The target was deoxyuridine 5'-triphosphate nucleotidohydrolase from Paraburkholderia phytofirmans.

Target sequence: MKLDLKILDARMRDQLPAYATTGSAGLDLRACLDEALTLKPGETALVPTGLAIHVGDAGYAALILPRSGLGHKHGIVLGNLVGLIDSDYQGQLMISTWNRGETTFVLNPMERLAQLVIVPVVQAEFNIVDDFETSDRGAGGFGSTGKH

Starting minibinder sequence: MTYADYYASMTPRQLLEYAEEEYAYRQGFSEDEVIRYFERLARQAAARRDEAAERLFREVVRLLRQ

Predicted structure:
Amino acid sequence: MKLDLKILDARMRDQLPAYATTGSAGLDLRACLDEALTLKPGETALVPTGLAIHVGDAGYAALILPRSGLGHKHGIVLGNLVGLIDSDYQGQLMISTWNRGETTFVLNPMERLAQLVIVPVVQAEFNIVDDFETSDRGAGGFGSTGKH
Amino acid sequence: MTYADYYASMTPRQLLEYAEEEYAYRQGFSEDEVIRYFERLARQAAARRDEAAERLFREVVRLLRQ
Repeated sequence: MKLDLKILDARMRDQLPAYATTGSAGLDLRACLDEALTLKPGETALVPTGLAIHVGDAGYAALILPRSGLGHKHGIVLGNLVGLIDSDYQGQLMISTWNRGETTFVLNPMERLAQLVIVPVVQAEFNIVDDFETSDRGAGGFGSTGKH
Repeated sequence: MTYADYYASMTPRQLLEYAEEEYAYRQGFSEDEVIRYFERLARQAAARRDEAAERLFREVVRLLRQ
């Protein structure tokens, strides 16, 4: 699919997010910093990406996810765990970077920090019911009205 | 053009509303994380002697703390 991209920092023009392989699910997001950022154990910091996206189709959302290598080896994950980017969000993509490790981490400018994944989504409409249909295995669960 | 220049195109009230809506509400960051981000931008602006940007970012920090 095509994704509208707004470049907020000119440094990103030569380092746009790309899929590493034909099978990659995520686009790399880089730390658009002017200088190295030091994160002590337990600290979080907001890191700009220099980019904004507009998904524009309510059938899709974007997720900001940690990079497995940083999480496993350095304890670097996201302070909000997963960044959910709604289809109508147009602000700068920001990465809440959390050092859950036990050693100080230095994040250098333009280092790959997180990944962006586009996922299909659906909105739910509620159908209010008095009870759920009893399953073959779960007959007589909590709050059964006896419809079965 | 940098993302800091993008912010500098805004008034303090506009940037406060942007940070509250887009970062705190839409992306779900804590108020403290947002405050510390703009404090860092203010220090960086001071270091490069950009007085207008420094004043903008420090005013946003002041407003966020109210």

All structures were computed, and the binding outcomes were predictions drawn from those models rather than measurements.

## Mutant 1: Y6W+A47R

Y6W+A47R scored level with the starting design, which remained the current lead. In binder helix 1, Trp6 lay against target Leu8 as the tyrosine had. In helix 3, Arg47 formed a salt bridge with target Glu35, where alanine had made no lasting contact. The new charge pair brought no evident benefit, possibly because water competes well for such groups.

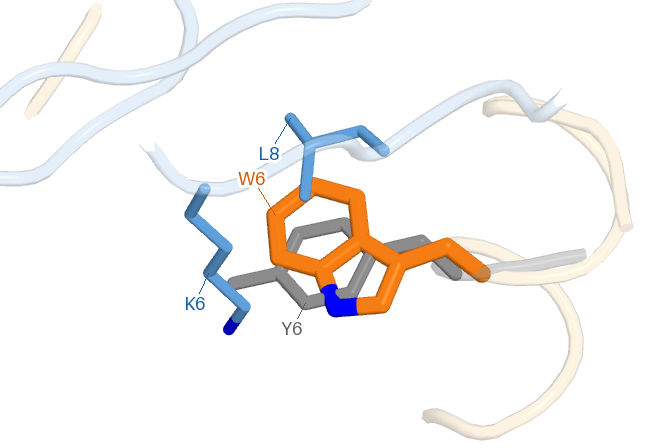
Y6W beside target Lys6 and Leu8, with the old side chain in gray, the new one in orange and target residues in blue. The close-ups each come from a single predicted structure, whose polar contacts are dashed; the discussion ignores those that don't recur across predictions.

## Mutant 2: Q27P+R40M

Q27P+R40M was strongly disfavored by the calculation. In the lead, Gln27 of helix 2 rested on target Ile85 and Tyr89 and hydrogen-bonded to Tyr89 and the Met94 backbone, while Arg40 of helix 3 bonded to the backbone of target Leu46. The mutant could not be placed reliably on the target. Neither replacement could reproduce those side-chain bonds, and proline may also have distorted the helix.

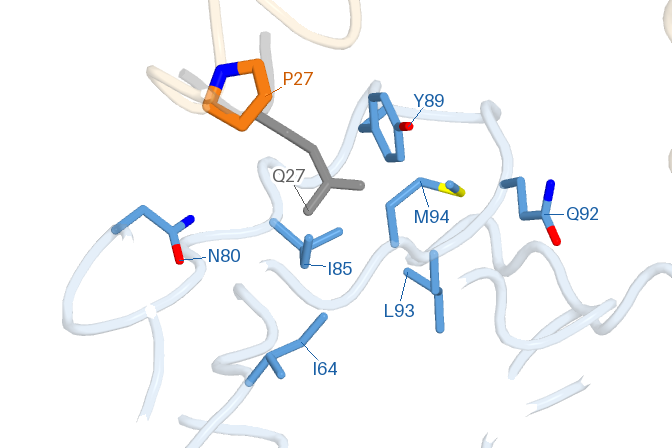
Q27P with target residues including Ile85, Tyr89 and Met94.

## Mutant 3: Q27M+Y37I

Q27M+Y37I scored far below the current lead, and its binding mode was uncertain. Methionine approximated the length of binder Gln27 but lacked its hydrogen-bonding amide. In helix 3, the shorter, branched isoleucine replaced a ring that had covered target Leu46, Pro48 and Met94. Either loss could have been responsible.

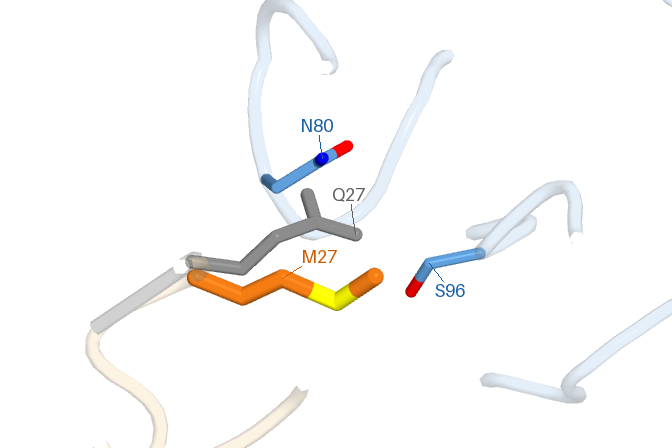
Q27M near target Asn80 and Ser96, with the previous binder superimposed on the new pose.

## Mutant 4: Y3H+R40D

The predicted effect of Y3H+R40D was negative. His3, in helix 1, kept the backbone bonds to target Leu8 and Asp9 and added a bond to the Cys32 backbone. Binder Asp40 only grazed target Leu37 and lost arginine's bond to the Leu46 backbone, while binder Tyr23 lost contact with target Gln92. A short acidic residue was plausibly a poor substitute for arginine, although its effect was not isolated.

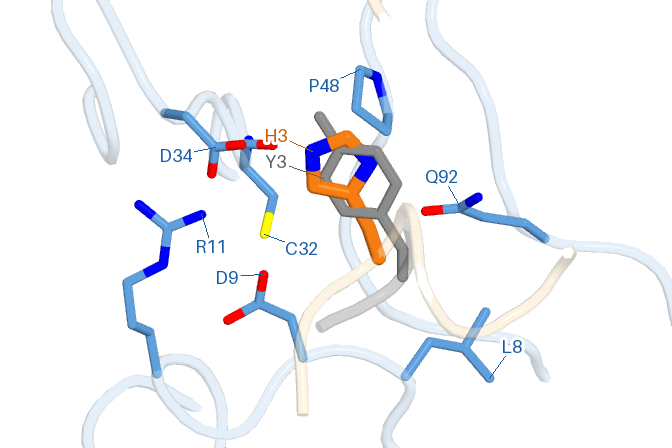
Y3H among target residues including Leu8, Asp9, Cys32 and Pro48.

## Mutant 5: Y3L

With Y3L alone, the modelled interface improved, and this mutant became the current lead. Tyrosine had lain against target Asp9, Cys32 and Pro48. Leucine settled against Leu8, Pro48 and Gln92, keeping the backbone bond to Asp9 but losing that to Leu8. Binder Gln27 also gained packing against target Met94. A compact aliphatic side chain appeared to fit the nonpolar surface of target Leu8 and Pro48 better than the ring did.

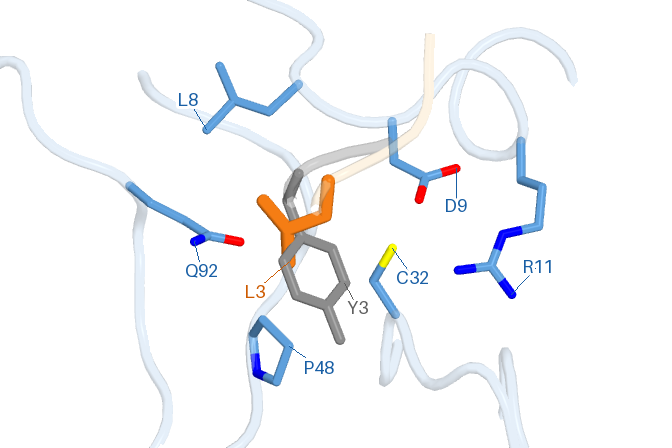
Y3L with target residues including Leu8, Asp9, Pro48 and Gln92.

## Mutant 6: Y6W+Y7E

Y6W+Y7E, both in helix 1, left the prediction essentially unchanged and was not retained. Trp6 preserved the contact with target Leu8, whereas Glu7 only brushed target Gln92, to which Tyr7 had hydrogen-bonded. That bond seemed dispensable, unless new packing by binder Leu3 and Phe29 compensated for it.

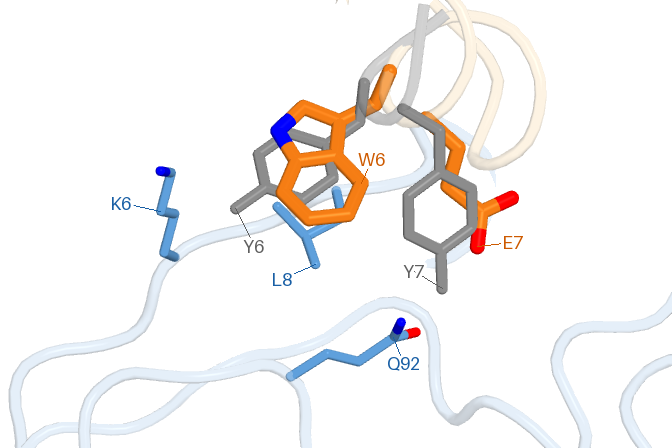
Y6W+Y7E beside target Lys6, Leu8 and Gln92.

## Mutant 7: Y6W

Y6W by itself was neither favored nor disfavored, so the current lead kept Tyr6. Either ring rested on target Leu8, and the larger indole found no additional partner. Small gains and losses of contact elsewhere had no apparent net effect.

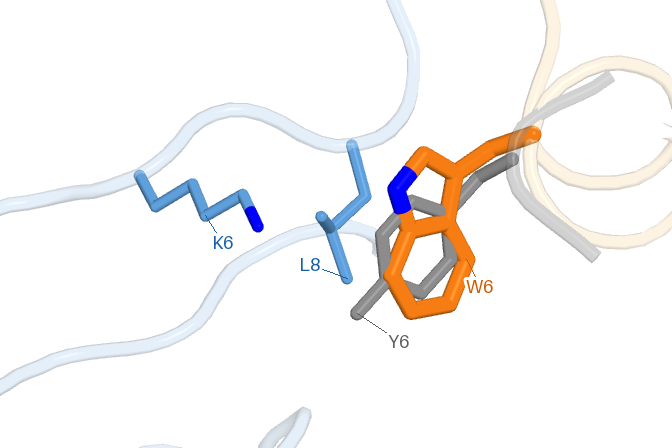
Y6W next to target Lys6 and Leu8.

## Mutant 8: Y23S+Y37F

The modelled interface deteriorated sharply with Y23S+Y37F. In helix 2, Tyr23 had hydrogen-bonded to target Gln92 and packed against Gln92 and Met94, whereas serine scarcely reached Met94. Binder Tyr18 and Glu22 also lost contact with target Gly91. Because Phe37 in helix 3 kept the tyrosine's contacts with target Leu46, Pro48 and Met94, removal of the ring at binder position 23 was the likelier cause, though it was not tested separately.

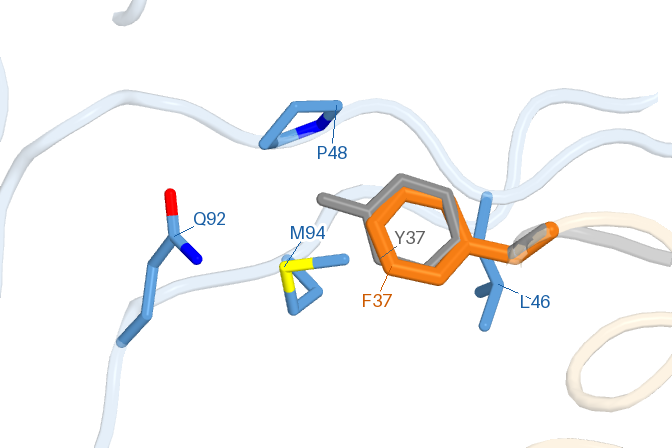
Y37F with target Leu46, Pro48, Gln92 and Meth94.

## Mutant 9: F29E

F29E scored far below the current lead and yielded no dependable model of the complex. From the loop between helices 2 and 3, Phe29 had covered target Leu46, Met94 and Ser96. Glutamate probably both removed hydrophobic packing and brought a charge to a largely nonpolar surface, where burial would be costly.

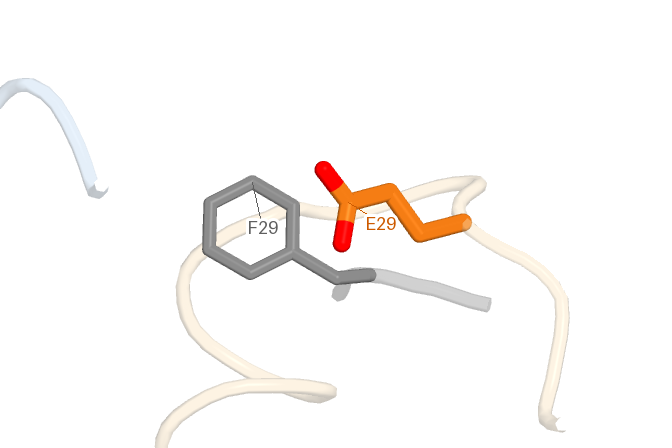
F29E with the previous binder superimposed on the new pose and no target residue near enough to draw.

## Mutant 10: T2Y+Q44K

The calculation disfavored T2Y+Q44K. At the binder's N-terminus, Tyr2 lay against target Asp9 and Arg11, where threonine had made only glancing contact. In helix 3, Lys44 exchanged glutamine's hydrogen bond and packing with target Glu35 for a salt bridge with Asp34. These apparently reasonable contacts did not explain the decline.

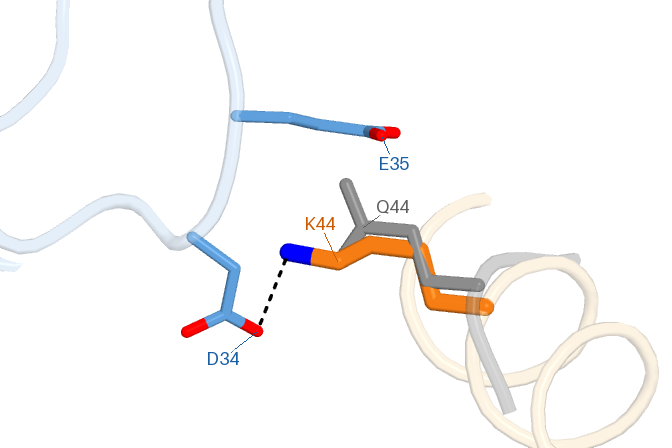
Q44K beside target Asp34 and Glu35.

## Mutant 11: E33L

E33L had a positive predicted effect and joined Y3L in the current lead. Glu33, in helix 3, had touched target Leu46 and hydrogen-bonded to Ser96. Leucine gave up that bond and packed against both Thr44 and Leu46. Binder Arg36 also lost its bond to the side chain of target Thr44. Covering this patch with a nonpolar group instead of a carboxylate seemed to outweigh the lost hydrogen bonds.

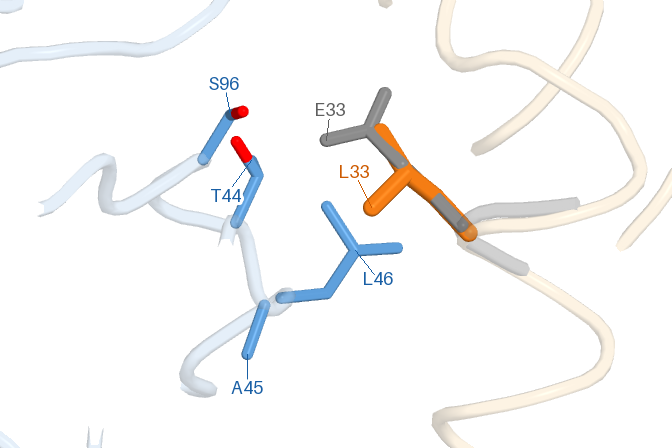
E33L with target Thr44, Ala45, Leu46 and Ser96.

## Mutant 12: T2Y+R40W

T2Y+R40W scored below the current lead. Binder Tyr2 again met target Asp9 and Arg11. Trp40 lay against target Leu33 and Leu37 but lacked arginine's bond to the Leu46 backbone, and binder Gln44 lost its bond to target Glu35. Added bulk may not have repaid these polar losses, although T2Y, shared with mutant 10, could also have contributed.

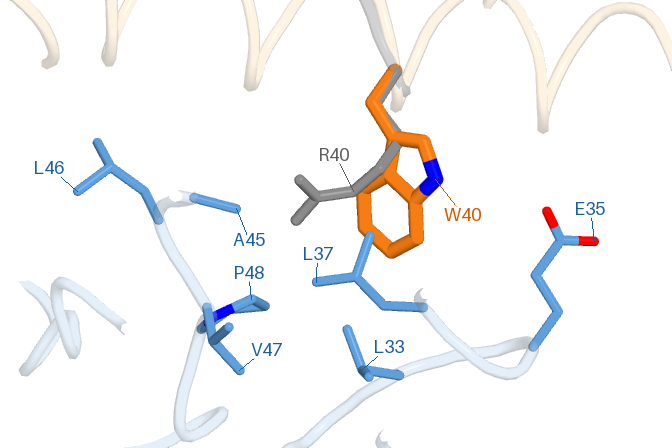
R40W among target residues including Leu33, Glu35, Leu37 and Leu46.

## Mutant 13: R26H

With R26H, in helix 2, the modelled interface deteriorated. Arginine had formed salt bridges with target Asp86 and Asp88 while lying against Tyr89, and histidine retained only the Tyr89 contact. Being shorter and mostly uncharged at neutral pH, histidine presumably lacked the reach and charge suited to this acidic loop.

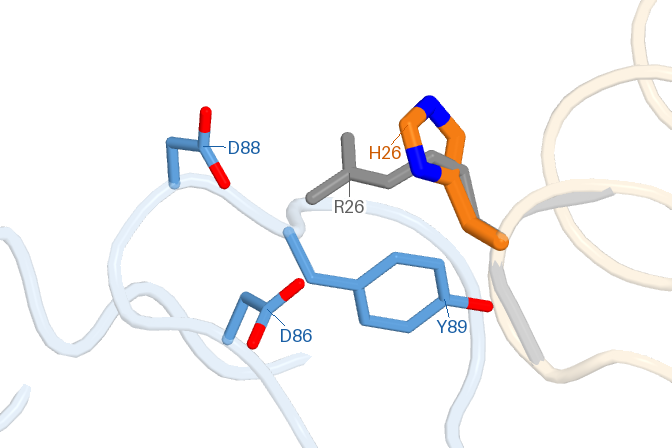
R26H beside target Asp86, Asp88 and Tyr89.

## Mutant 14: Q27W

Q27W was disfavored by the calculation. Tryptophan kept glutamine's packing partners, added target Ile64, Gly83 and Leu93, and still hydrogen-bonded to Tyr89. Its bond to the target backbone, however, moved from Met94 to Gln92, and binder Gln44 lost its bond to target Glu35. The result suggested that glutamine's size and bonding geometry mattered more than breadth of contact.

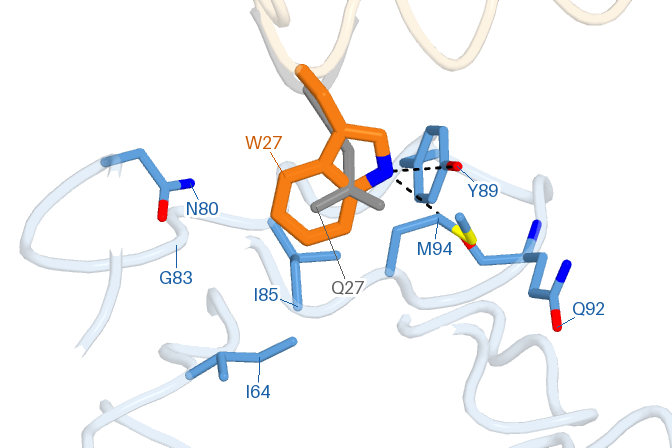
Q27W among target residues including Ile64, Ile85, Tyr89, Gln92 and Met94.

## Mutant 15: L3P+Q27G

The predicted effect of L3P+Q27G was strongly negative. Binder Pro3 touched target Asp9 and Cys32 but lost leucine's packing with Leu8, Pro48 and Gln92. The backbone bond to Asp9 also disappeared, consistent with proline's lack of an amide hydrogen. Binder Gly27 made no persistent target contact and may have loosened helix 2. With both sites disrupted, their contributions could not be separated.

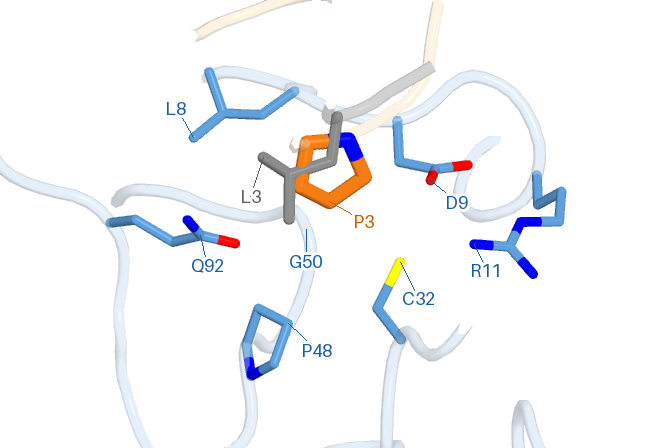
L3P with target residues including Leu8, Asp9, Cys32 and Pro48.

## Mutant 16: Y6W+E22H

Y6W+E22H scored slightly above the current lead, and both substitutions were carried forward. Trp6 still rested on target Leu8, and His22 in helix 2 met target Tyr89 and Gly91 as glutamate had, so the contacts did not account for the small gain. Removing a negative charge near the target loop bearing Asp86 and Asp88 may have helped. The earlier neutrality of Y6W fitted that reading, but E22H was never tested alone.

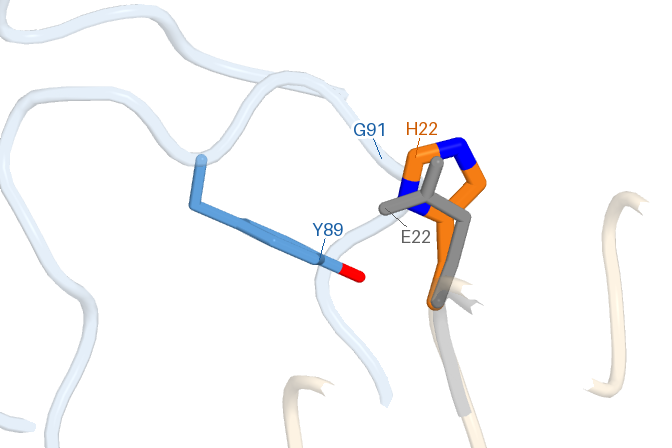
E22H beside target Tyr89 and Gly91.

## Mutant 17: H22E+Y23F

The modelled interface deteriorated with H22E+Y23F. The restored binder Glu22 kept the contacts with target Tyr89 and Gly91. Phe23 remained against target Met94 but lost both the hydrogen bond and the packing with Gln92. As in mutant 8, this pointed to a role for the link between binder Tyr23 and target Gln92, although the reversion at position 22 could have shared the cost.

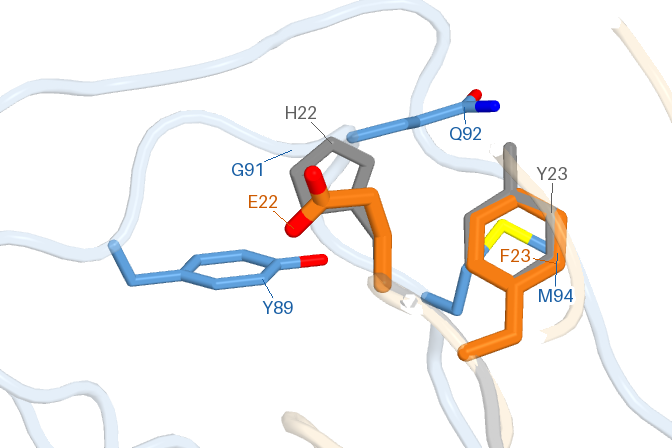
H22E+Y23F with target Tyr89, Gly91, Gln92 and Met94.

## Mutant 18: L3F+L33H

L3F+L33H scored below the current lead. Binder Phe3 touched target Cys32 and missed Gln92, much like the original tyrosine. Binder His33 kept the contacts with target Thr44 and Leu46, but nearby Arg36 and Gln44 in helix 3 lost their bonds to the target. Both substitutions replaced a leucine that had been favored on its own, so either the bulkier ring at position 3 or the greater polarity at position 33 could have contributed.

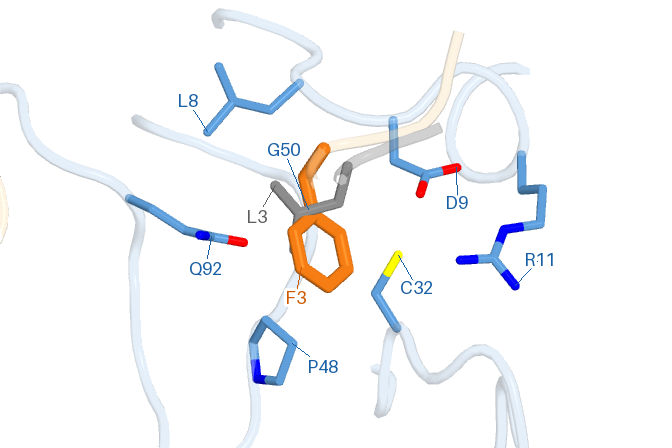
L3F among target residues including Leu8, Asp9, Cys32, Pro48 and Gln92.

## Final design and target preferences

The best design overall was mutant 16, which carried Y3L+Y6W+E22H+E33L. It scored far above the starting design, and its interface was predicted with confidence.

Final sequence: MTLADWYASMTPRQLLEYAEEHYAYRQGFSEDLVIRYFERLARQAAARRDEAAERLFREVVRLLRQ

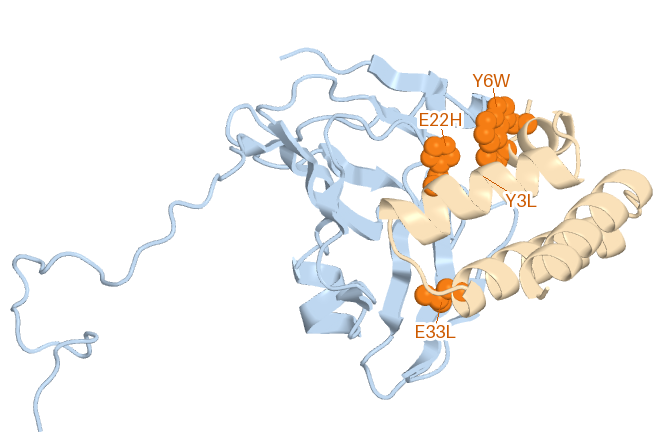
The final complex, with the target in pale blue, the binder in pale orange and side chains that differ from the start as orange spheres.

The predictions favored a binder that covered the nonpolar surface around target Leu8, Leu46, Pro48 and Met94. Binder Phe29 and Tyr37 supplied aromatic packing, and leucines at positions 3 and 33 gave the clearest isolated gains.

Beside that surface, the predictions favored well-placed polar groups on binder helix 2: Arg26 for target Asp86 and Asp88, Gln27 for target Tyr89 and the Met94 backbone, and probably Tyr23 for target Gln92. Binder Arg40 also appeared worth keeping for its bond to the target backbone, though it was only ever changed alongside another residue. Binder position 6 accepted tyrosine or tryptophan, and histidine at position 22 offered at most a slight advantage.

The calculation disfavored a negative charge at binder position 29, histidine at position 26 and every mutant that replaced Tyr23, Gln27 or Arg40. Mutants placing proline or glycine at helical contact sites fared especially poorly, although each also carried a second substitution. Larger rings and extra salt bridges did not reliably improve predicted binding, which appeared to depend more on matching each side chain's size and polarity to its site.